The target is a cyclic-phosphate processing Receiver domain-containing protein from Bacillales.

Target sequence: MIHLYLDDYRRCPKGFKLARNADECLMALQLEEVDILSLDYDLGPSGVTGRDVVTQMINQGLFPREVYLHTSSMCGKKEMYELLYQHKPEYMILHNGPMPAKVAERIAEEYEGV

Starting nanobody, numbered sequentially along its chain: QVQLVESGGALVQPGGSLRLSCAASGFTVSSYAMSWYRQAPGKEREWVAAISARSDRTSYEDSVKGRFTISRDDARNTVYLQMNSLKPEDTAVYYCARFEWIGPNLVLYWGQGTQVTVSS

Computed backbone of the complex, before any changes:
């Protein structure tokens, strides 16, 4: 089981795997068991966004245990949240915002303790 | 030394079938997620199919779903792509790739590719 961070330029939090684009994120979701997924909306100049990832997650039934949205785009966050809320399985915990510092610190401590 | 050698590419008629092989050396294929990509002339390389490490989780790009099957033979250290109901749009160089996390970063190791041509 892994923690996955989708972002095209920010530093990946300690204990997370980095997906720099939609393809890498979807490949990771398809091939790995994912505990925490943190999504960004803006994925650079290609025009592909975190909303596109969410659409494919729904179409393919690829749901992690827990989702955070760490985007600075308020409209993008709303789109991703509403789509996930409407289609997510009951087991998936969905947050309308970024990972709290305490959660990130816990994961970093678990990674260092290995 | 990590090496991936693809083979089995050929000229085939629409509706035909082919089986591609990816022989690996320098590592054990069951220890890594493995994938197939393809690149048509003048286009960017695109993902086709993937198979997980140590489990038989598989995933496919939408346009090949139901027609292509990825598999692994651990005894031969080889990954396969069975391609059925081939279409002219499937014409491309097909690449095998090893998927690896190095720290947080995803790294792909590529083979040299094998040409598949679907033409009447």
């Amino acid at each position: 089981m892994i923690h996955l961070y989708l972002d095209d330029y920010r530093r990946c939090p300690k204990g997370f795997k980095l997906a720099r684009n939609a393809d890498e994120c979807l490949m990771a979701l398809q091939l790995e068991e994912v505990d925490i997924l943190s999504l960004d909306y803006d994925l650079g100049p290609s025009g592909v966004t975190g909303r596109d990832v969410v659409t494919q997650m729904i179409n393919q039934g690829l749901f992690p245990r827990e989702v955070y949205l760490h985007t600075s785009s308020m409209c993008g966050k709303k789109e991703m949240y509403e789509l996930l809320y409407q289609h997510k399985p009951e087991y998936m915990i969905l947050h309308n915002g970024p990972m709290p510092a305490k959660v990130a610190e816990r994961i970093a401590e678990e990674y260092e303790g290995v | 030394q990590v090496q991936l050698v693809e083979s089995g590419g050929a000229l085939v008629q629409p509706g035909g079938s082919l089986r591609l092989s990816c022989a690996a050396s320098g590592f054990t294929v069951s220890s890594y997620a493995m994938s197939w990509y393809r690149q048509a002339p003048g286009k960017e390389r695109e993902w086709v199919a993937a198979i997980s490490a140590r489990s038989d989780r598989t995933s496919y790009e939408d346009s090949v779903k139901g027609r292509f099957t990825i598999s692994r033979d651990d005894a031969r250290n080889t990954v396969y792509l069975q391609m059925n109901s081939l279409k002219p749009e499937d014409t491309a160089v097909y690449y095998c790739a090893r998927f690896e996390w190095i720290g947080p970063n995803l790294v792909l190791y590529w083979g040299q590719g094998t040409q598949v041509t679907v033409s009447s």

Every structure and binding effect described here is predicted by computation, not measured.

The first mutant carries S59Q, in CDR2, where the binder's serine rests against the target's Gln30. One would expect this mutant to bind about as tightly as the starting nanobody. Glutamine meets the same Gln30 and finds no new partner, which probably explains why its extra length adds nothing. The starting sequence remains the baseline, the best design so far, on which each mutant is built.

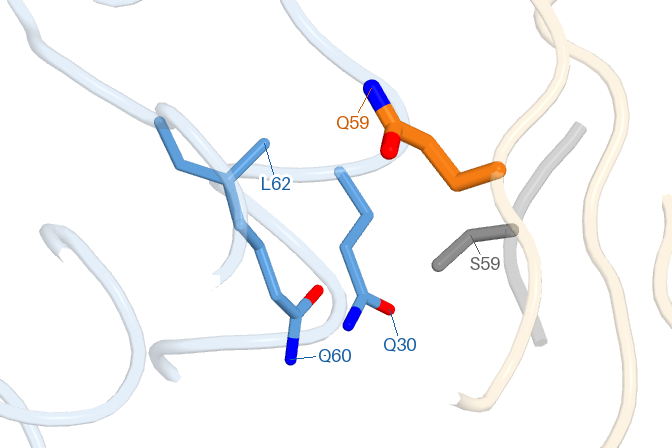
S59Q beside the target's Gln30, Gln60 and Leu62, with the old side chain in gray, the new one in orange and target residues in blue. These views use one predicted model apiece and draw its polar contacts as dashes; the text counts only contacts that most of the models share.

P104D alters a CDR3 proline that lies against the target's Cys12 and shares a backbone hydrogen bond with its Leu18. Under P104D, the interface is predicted to become weaker. The mutant cannot be placed on the target with confidence, so any explanation is tentative: aspartate may pay too much to shed its water beside these nonpolar residues. The baseline keeps Pro104.

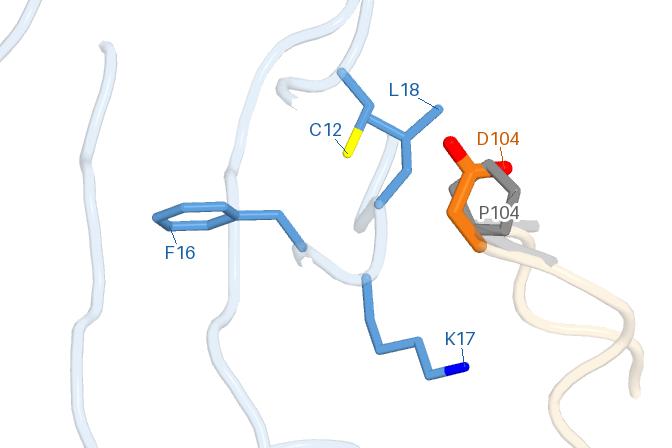
P104D with the target's Cys12, Phe16, Lys17 and Leu18.

The binder is next changed by F99H, at a CDR3 phenylalanine that contacts Met27 and Leu31 on a target helix. What follows for predicted binding is enhancement. Histidine holds on to Met27 but not Leu31, which the binder's Ser52 now touches. In the framework, Tyr37 leaves the target's Met27 and Trp47 leaves its Gln30. A smaller, more polar ring may sit more comfortably here, although the contacts alone do not account for the gain. F99H joins the baseline.

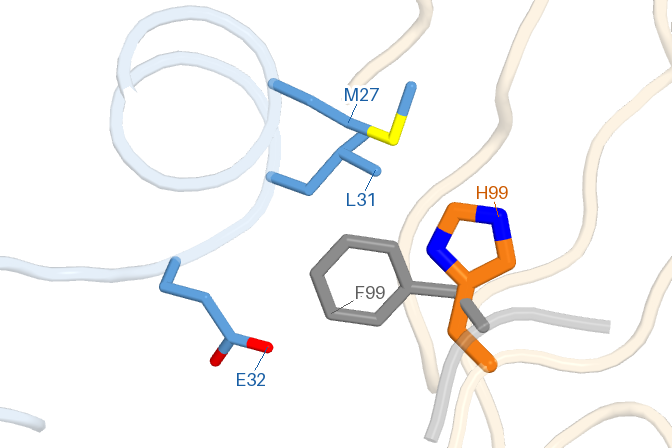
F99H with the target's Met27, Leu31 and Glu32.

P104V puts a branched, nonpolar side chain in place of the proline that meets the target's Cys12 and Leu18. Introducing it decreases the binder's computed affinity. Valine preserves the Cys12 contact and the backbone bond, and also leans on Leu18, while the binder's Trp47 regains the target's Gln30. Nothing in these contacts explains the decline, and the mutation is dropped.

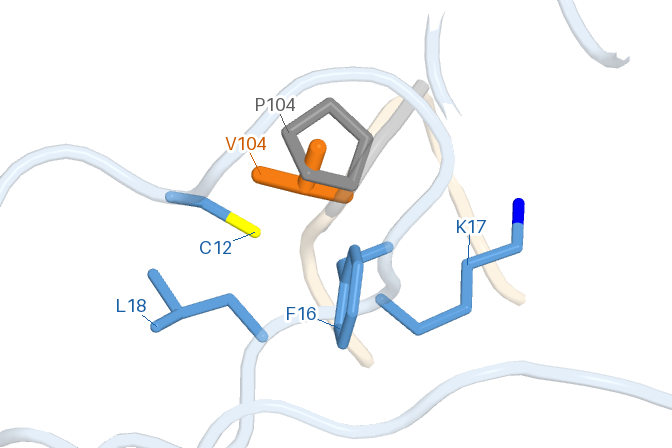
P104V beside the target's Cys12, Phe16, Lys17 and Leu18.

P104D is now made in the His99 baseline, whose proline still touches the target's Cys12 and bonds to the backbone of its Leu18. Here is what it does to this binder: it sharply lowers predicted affinity. Again no reliable binding arrangement emerges, consistent with a site that tolerates a carboxylate poorly. Proline stays.

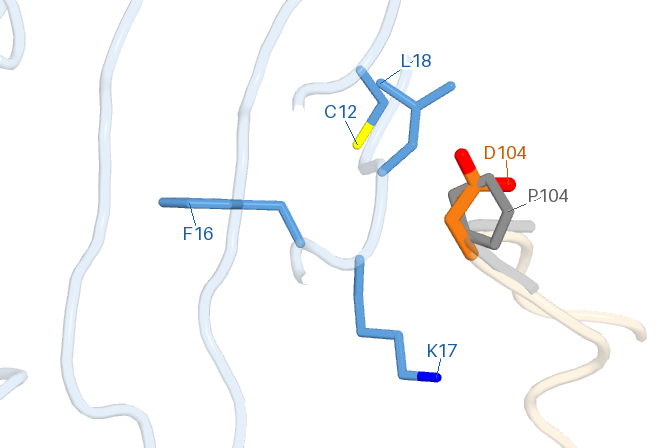
P104D in the His99 background, with the target's Cys12, Phe16, Lys17 and Leu18.

The next mutant combines S31N and N105R. Ser31, in CDR1, has no lasting contact with the target, while Asn105, in CDR3, hydrogen-bonds to the target's Arg20. The pair renders the modelled binder more potent at binding. Asn31 stays out of the interface, but Arg105 lies along the target's Leu18 and forms a salt bridge with its Glu24. These contacts plausibly outweigh the cost of bringing a positive charge near Arg20, though neither mutation is tested alone. Both enter the baseline.

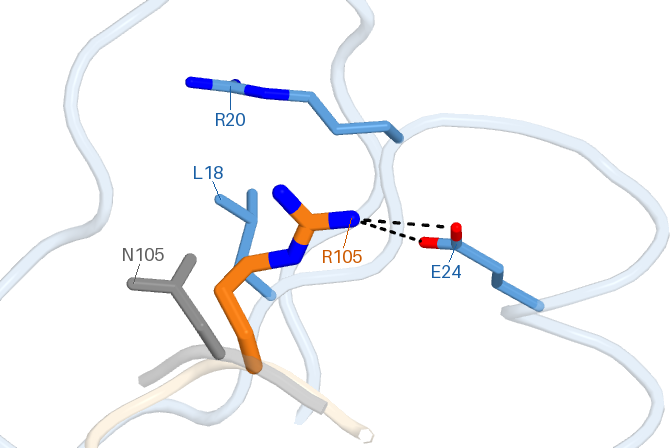
N105R with the target's Leu18, Arg20 and Glu24.

P104V is tried with Arg105 as its neighbor, again replacing the proline that engages the target's Cys12 and Leu18. One would expect this mutant to bind more weakly than the baseline. Valine keeps the backbone bond and touches the target's Lys17 and Leu18, but loses Cys12 as the binder shifts. Among other adjustments, the binder's Trp47 and His99 both leave the target's Met27, and His99 moves onto its Leu31. Uncovering the methionine may contribute to the loss here. The baseline is unchanged.

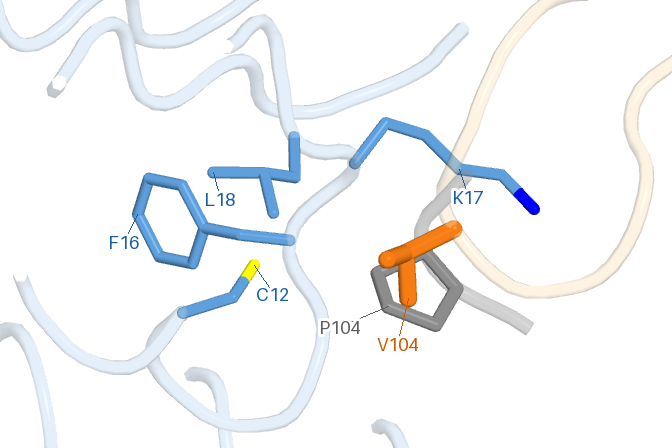
P104V in the Arg105 background, with the target's Cys12, Phe16, Lys17 and Leu18.

R57D, H99P and W101L come together. In CDR2, Arg57 hydrogen-bonds to the backbone of the target's Glu32. In CDR3, His99 touches the target's Met27, and Trp101 rests on the target's Lys17 and Ala28 while hydrogen-bonding to Glu32. Under these mutations, the interface is predicted to become much weaker, and the binder has no convincing placement. Aspartate near an acidic loop, a proline restricting the backbone and the loss of the indole ring could each do harm, but their effects cannot be separated. None is kept.

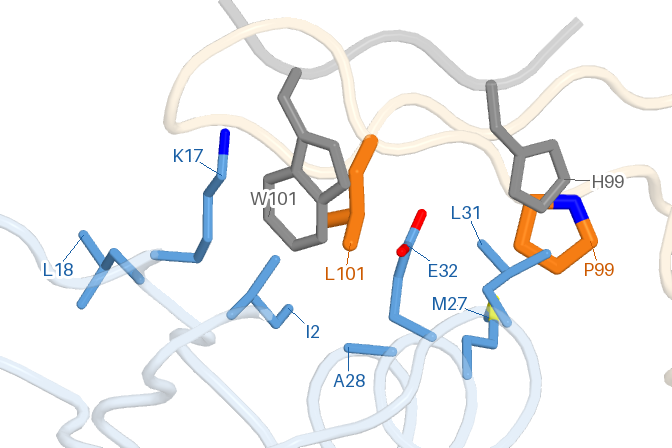
W101L and H99P among target residues including Lys17, Met27, Ala28 and Glu32.

The binder is changed by I51F, S59V and W101Q. In CDR2, Ile51 grazes the target's Leu31 and Ser59 meets its Gln30, while the binder's Trp101 spans the target's Lys17, Ala28 and Glu32. What follows for computed binding is little net effect. The nanobody docks differently, however: Phe51 has no stable contact, Val59 reaches the target's Met27, and Gln101 hydrogen-bonds to the backbone of its Phe63. The tie therefore says little about whether tryptophan is dispensable in the original orientation. The baseline stands.

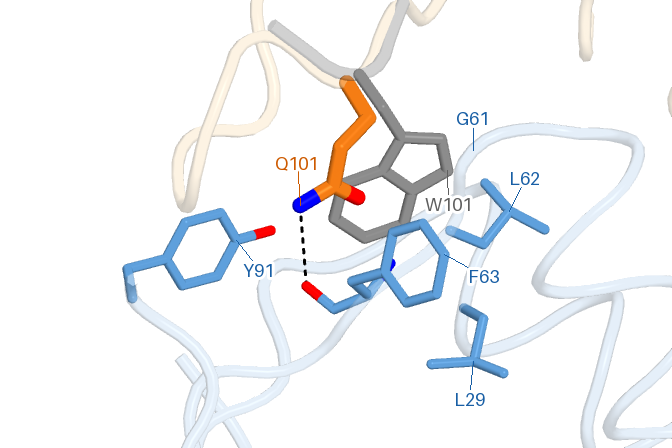
W101Q, with the old binder overlaid on the new pose, near the target's Leu29, Gly61, Leu62, Phe63 and Tyr91.

I51Y, S52F and G103L each enlarge a binder residue. Ile51 brushes the target's Leu31, Ser52 sits against it, and Gly103, in CDR3, hydrogen-bonds through its backbone to the target's Lys17. Introducing all three greatly decreases predicted affinity. No dependable complex is found. Crowding near Leu31, or the loss of a loop shape that glycine allows, could be responsible, and all three are discarded.

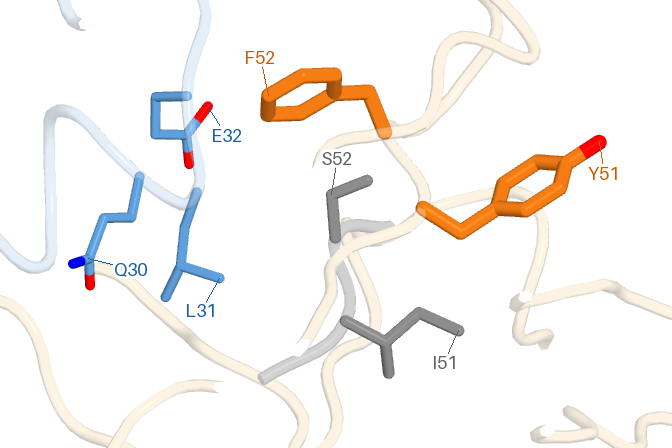
S52F and I51Y with the target's Gln30, Leu31 and Glu32.

R54K, at a CDR2 arginine with no persistent target contact, is paired with P104V, at the proline against the target's Cys12 and Leu18. Here is what the pair does: it lowers modelled affinity. Lys54 also stays clear of the target, while Val104 keeps the backbone bond and touches the target's Cys12, Lys17 and Leu18. Nearby CDR3 residues gain contacts, and the binder's Trp47 loses the target's Met27. The cause is unclear, but added contacts evidently need not make a better design. Neither mutation is retained.

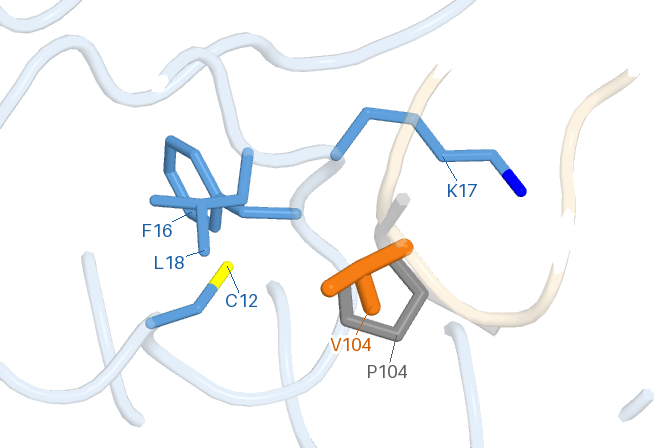
P104V, made alongside R54K, with the target's Cys12, Phe16, Lys17 and Leu18.

S52N and H99L replace the serine on the target's Leu31 and the histidine on its Met27. Together they are predicted to render the binder less potent at binding. Both contacts survive, Asn52 adds a hydrogen bond to the Leu31 backbone, and the binder's Asp62 gains one to the target's Gln56. These changes do not explain the result, though leucine may be a poor substitute for histidine's flat, polar ring. The baseline remains as it is.

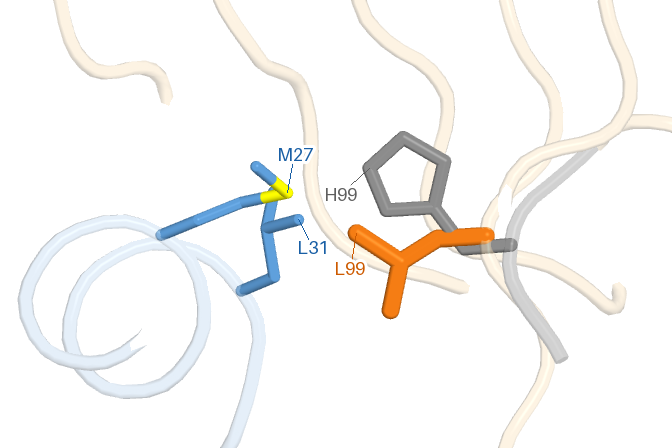
H99L with the target's Met27 and Leu31.

A33G, S52N and P104V span all three CDRs. Ala33 skims the target's Leu31, Ser52 rests on it, and Pro104 engages the target's Cys12 and Leu18. One would expect this mutant to bind more tightly than the baseline. Gly33 and Asn52 meet Leu31 much as their predecessors do, and Val104 trades Cys12 for the target's Lys17 and Leu18, keeping the backbone bond. The binder's His99, Trp101 and Arg105 gain packing against the target's Leu31, Glu32 and Arg20, respectively, while its Ala50 leaves Leu31.

All three mutations enter the baseline, although S52N and P104V have so far appeared only in less favorable mutants. Removing the methyl group at position 33 may let the loops settle differently, but without a mutant carrying A33G alone, the credit belongs to the combination.

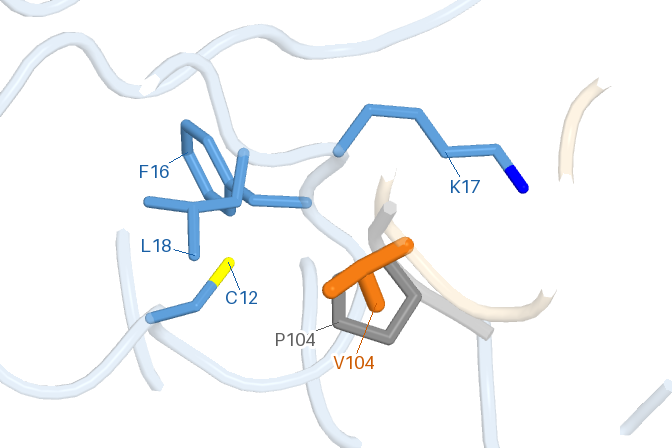
P104V, made alongside A33G and S52N, with the target's Cys12, Phe16, Lys17 and Leu18.

Next come R57E, S59V and R105N. In this baseline, Arg57 bonds to the target's backbone at Leu29 and Glu32, Ser59 touches its Gln30, and Arg105 lies on its Leu18 and Arg20 while pairing with its Glu24. Under these mutations, the computed interface becomes far weaker. Val59 still meets Gln30, but Glu57 disengages and Asn105 only grazes Leu18. The binder's Trp47 and His99 also exchange packing on the target's Met27 for polar contacts, and Asn52 leaves the target's Leu31. Removing two arginines and adding a glutamate near acidic target residues is a likely cause. The mutant is set aside.

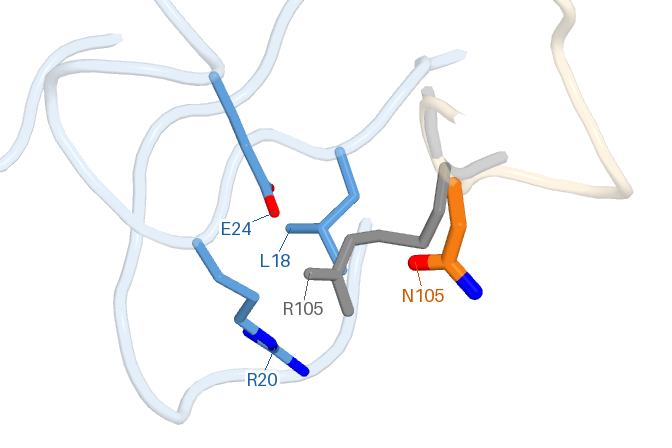
R105N with the target's Leu18, Arg20 and Glu24.

The binder is changed by S55G, at a CDR2 serine that makes no regular contact with the target. What follows for predicted binding is severe impairment. Glycine makes no such contact either, and over in CDR3, Leu106 loses touch with the target's Ala28. That hardly explains so large an effect; glycine may loosen CDR2 and make its bound shape harder to hold. Ser55 stays.

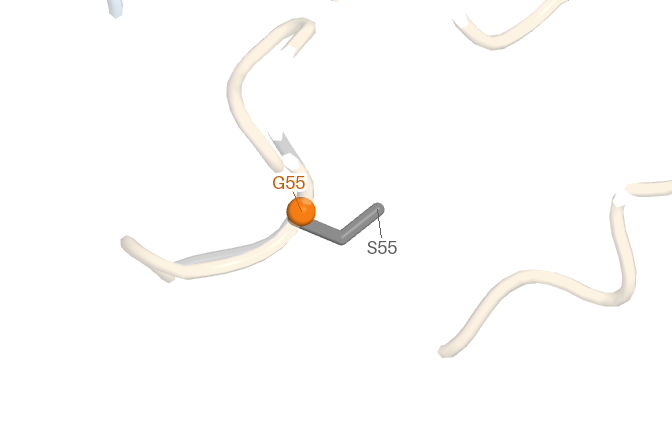
S55G, with no target residue close enough to be drawn.

L108A trims a CDR3 leucine that has no lasting contact with the target. Introducing it increases the binder's computed affinity. Alanine likewise stays off the target, so the contacts offer no explanation, though a smaller side chain might help CDR3 adopt its bound shape. L108A joins the baseline.

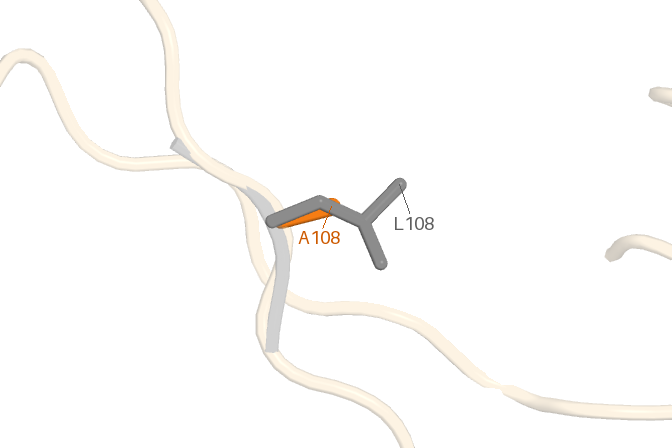
L108A, with no target residue near enough to appear.

S59D places an acid where the binder's serine meets the target's Gln30. Here is what it does: it lowers predicted affinity. Aspartate still touches Gln30. Since the larger but neutral glutamine is tolerated in the starting design, charge is a likelier cause than size, perhaps through the cost of shedding water or repulsion from the target's Glu32 and Glu33. The baseline keeps serine.

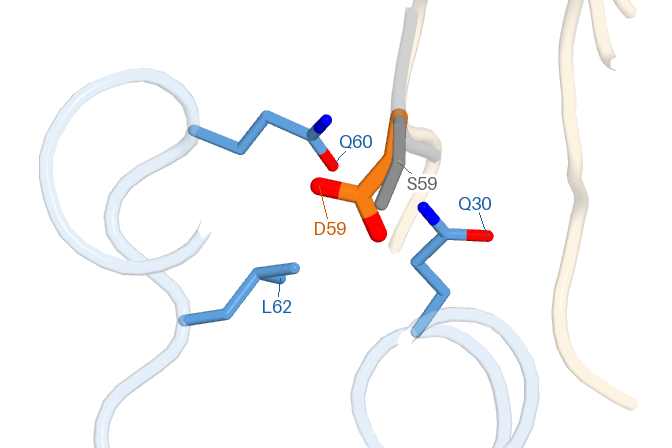
S59D with the target's Gln30, Gln60 and Leu62.

R57N replaces the arginine that hydrogen-bonds to the backbone of the target's Glu32. It renders the modelled binder less potent at binding. Asn57 has no stable hold on the target, probably because it lacks both the reach and the positive charge that suit this acidic loop. That reading also fits the combined mutants carrying aspartate or glutamate here. Arg57 is retained.

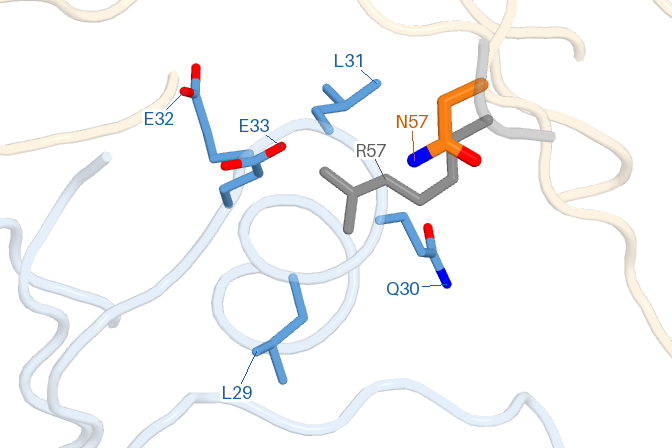
R57N with the target's Leu29, Gln30, Leu31, Glu32 and Glu33.

I51Y and H99V change the isoleucine that brushes the target's Leu31 and the histidine that now rests on both its Met27 and Leu31. One would expect this mutant to bind more weakly than the baseline. Both new residues keep those contacts, but their surroundings rearrange. The binder's Trp47 moves from Met27 to the target's Leu62, Ala50 regains Leu31, and Tyr37 hydrogen-bonds to the target's Gln30 as Ser59 leaves it. A preference for histidine at position 99 would fit the other mutants, although Tyr51 may share the blame. Neither mutation is kept.

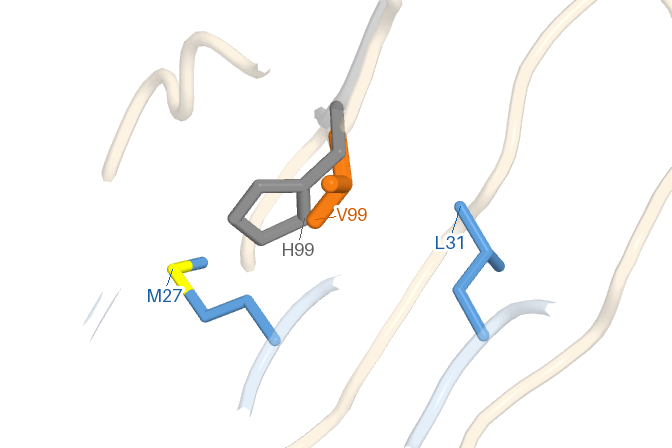
H99V with the target's Met27 and Leu31.

The best design overall carries S31N, A33G, S52N, F99H, P104V, N105R and L108A. It is predicted to bind far better than the starting nanobody, and its interface is modelled with confidence.

Final sequence: QVQLVESGGALVQPGGSLRLSCAASGFTVSNYGMSWYRQAPGKEREWVAAINARSDRTSYEDSVKGRFTISRDDARNTVYLQMNSLKPEDTAVYYCARHEWIGVRLVAYWGQGTQVTVSS

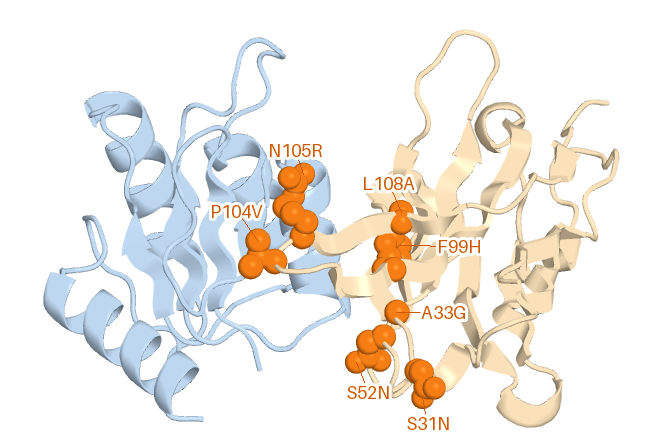
The whole final complex, with the target in pale blue, the binder in pale orange and side chains that differ from the start as orange spheres.

The predictions favor a binder that covers the target's helix at Met27, Ala28, Gln30 and Leu31. The binder's aromatic Tyr37, Trp47 and Trp101 and its nonpolar Leu106 supply much of that cover, with Trp101 also reaching the target's Ile2, Lys17 and Glu32. Histidine is preferred to phenylalanine at binder position 99, and neutral polar residues serve at 52 and 59. Beside the helix, the binder's Gly103 and residue 104 use their backbones to hydrogen-bond to the target's strand at Lys17 and Leu18. Position 104 suits a compact nonpolar side chain, with valine favored over proline only in the company of A33G and S52N. Arginines at binder positions 57 and 105 complement the target's acidic patches around Glu32 and Glu24.

The predictions disfavor acidic residues at binder positions 57, 59 and 104, and added bulk at 51, 52 and 103 together. Away from the contact surface, they favor keeping serine rather than glycine at 55 and shortening leucine to alanine at 108.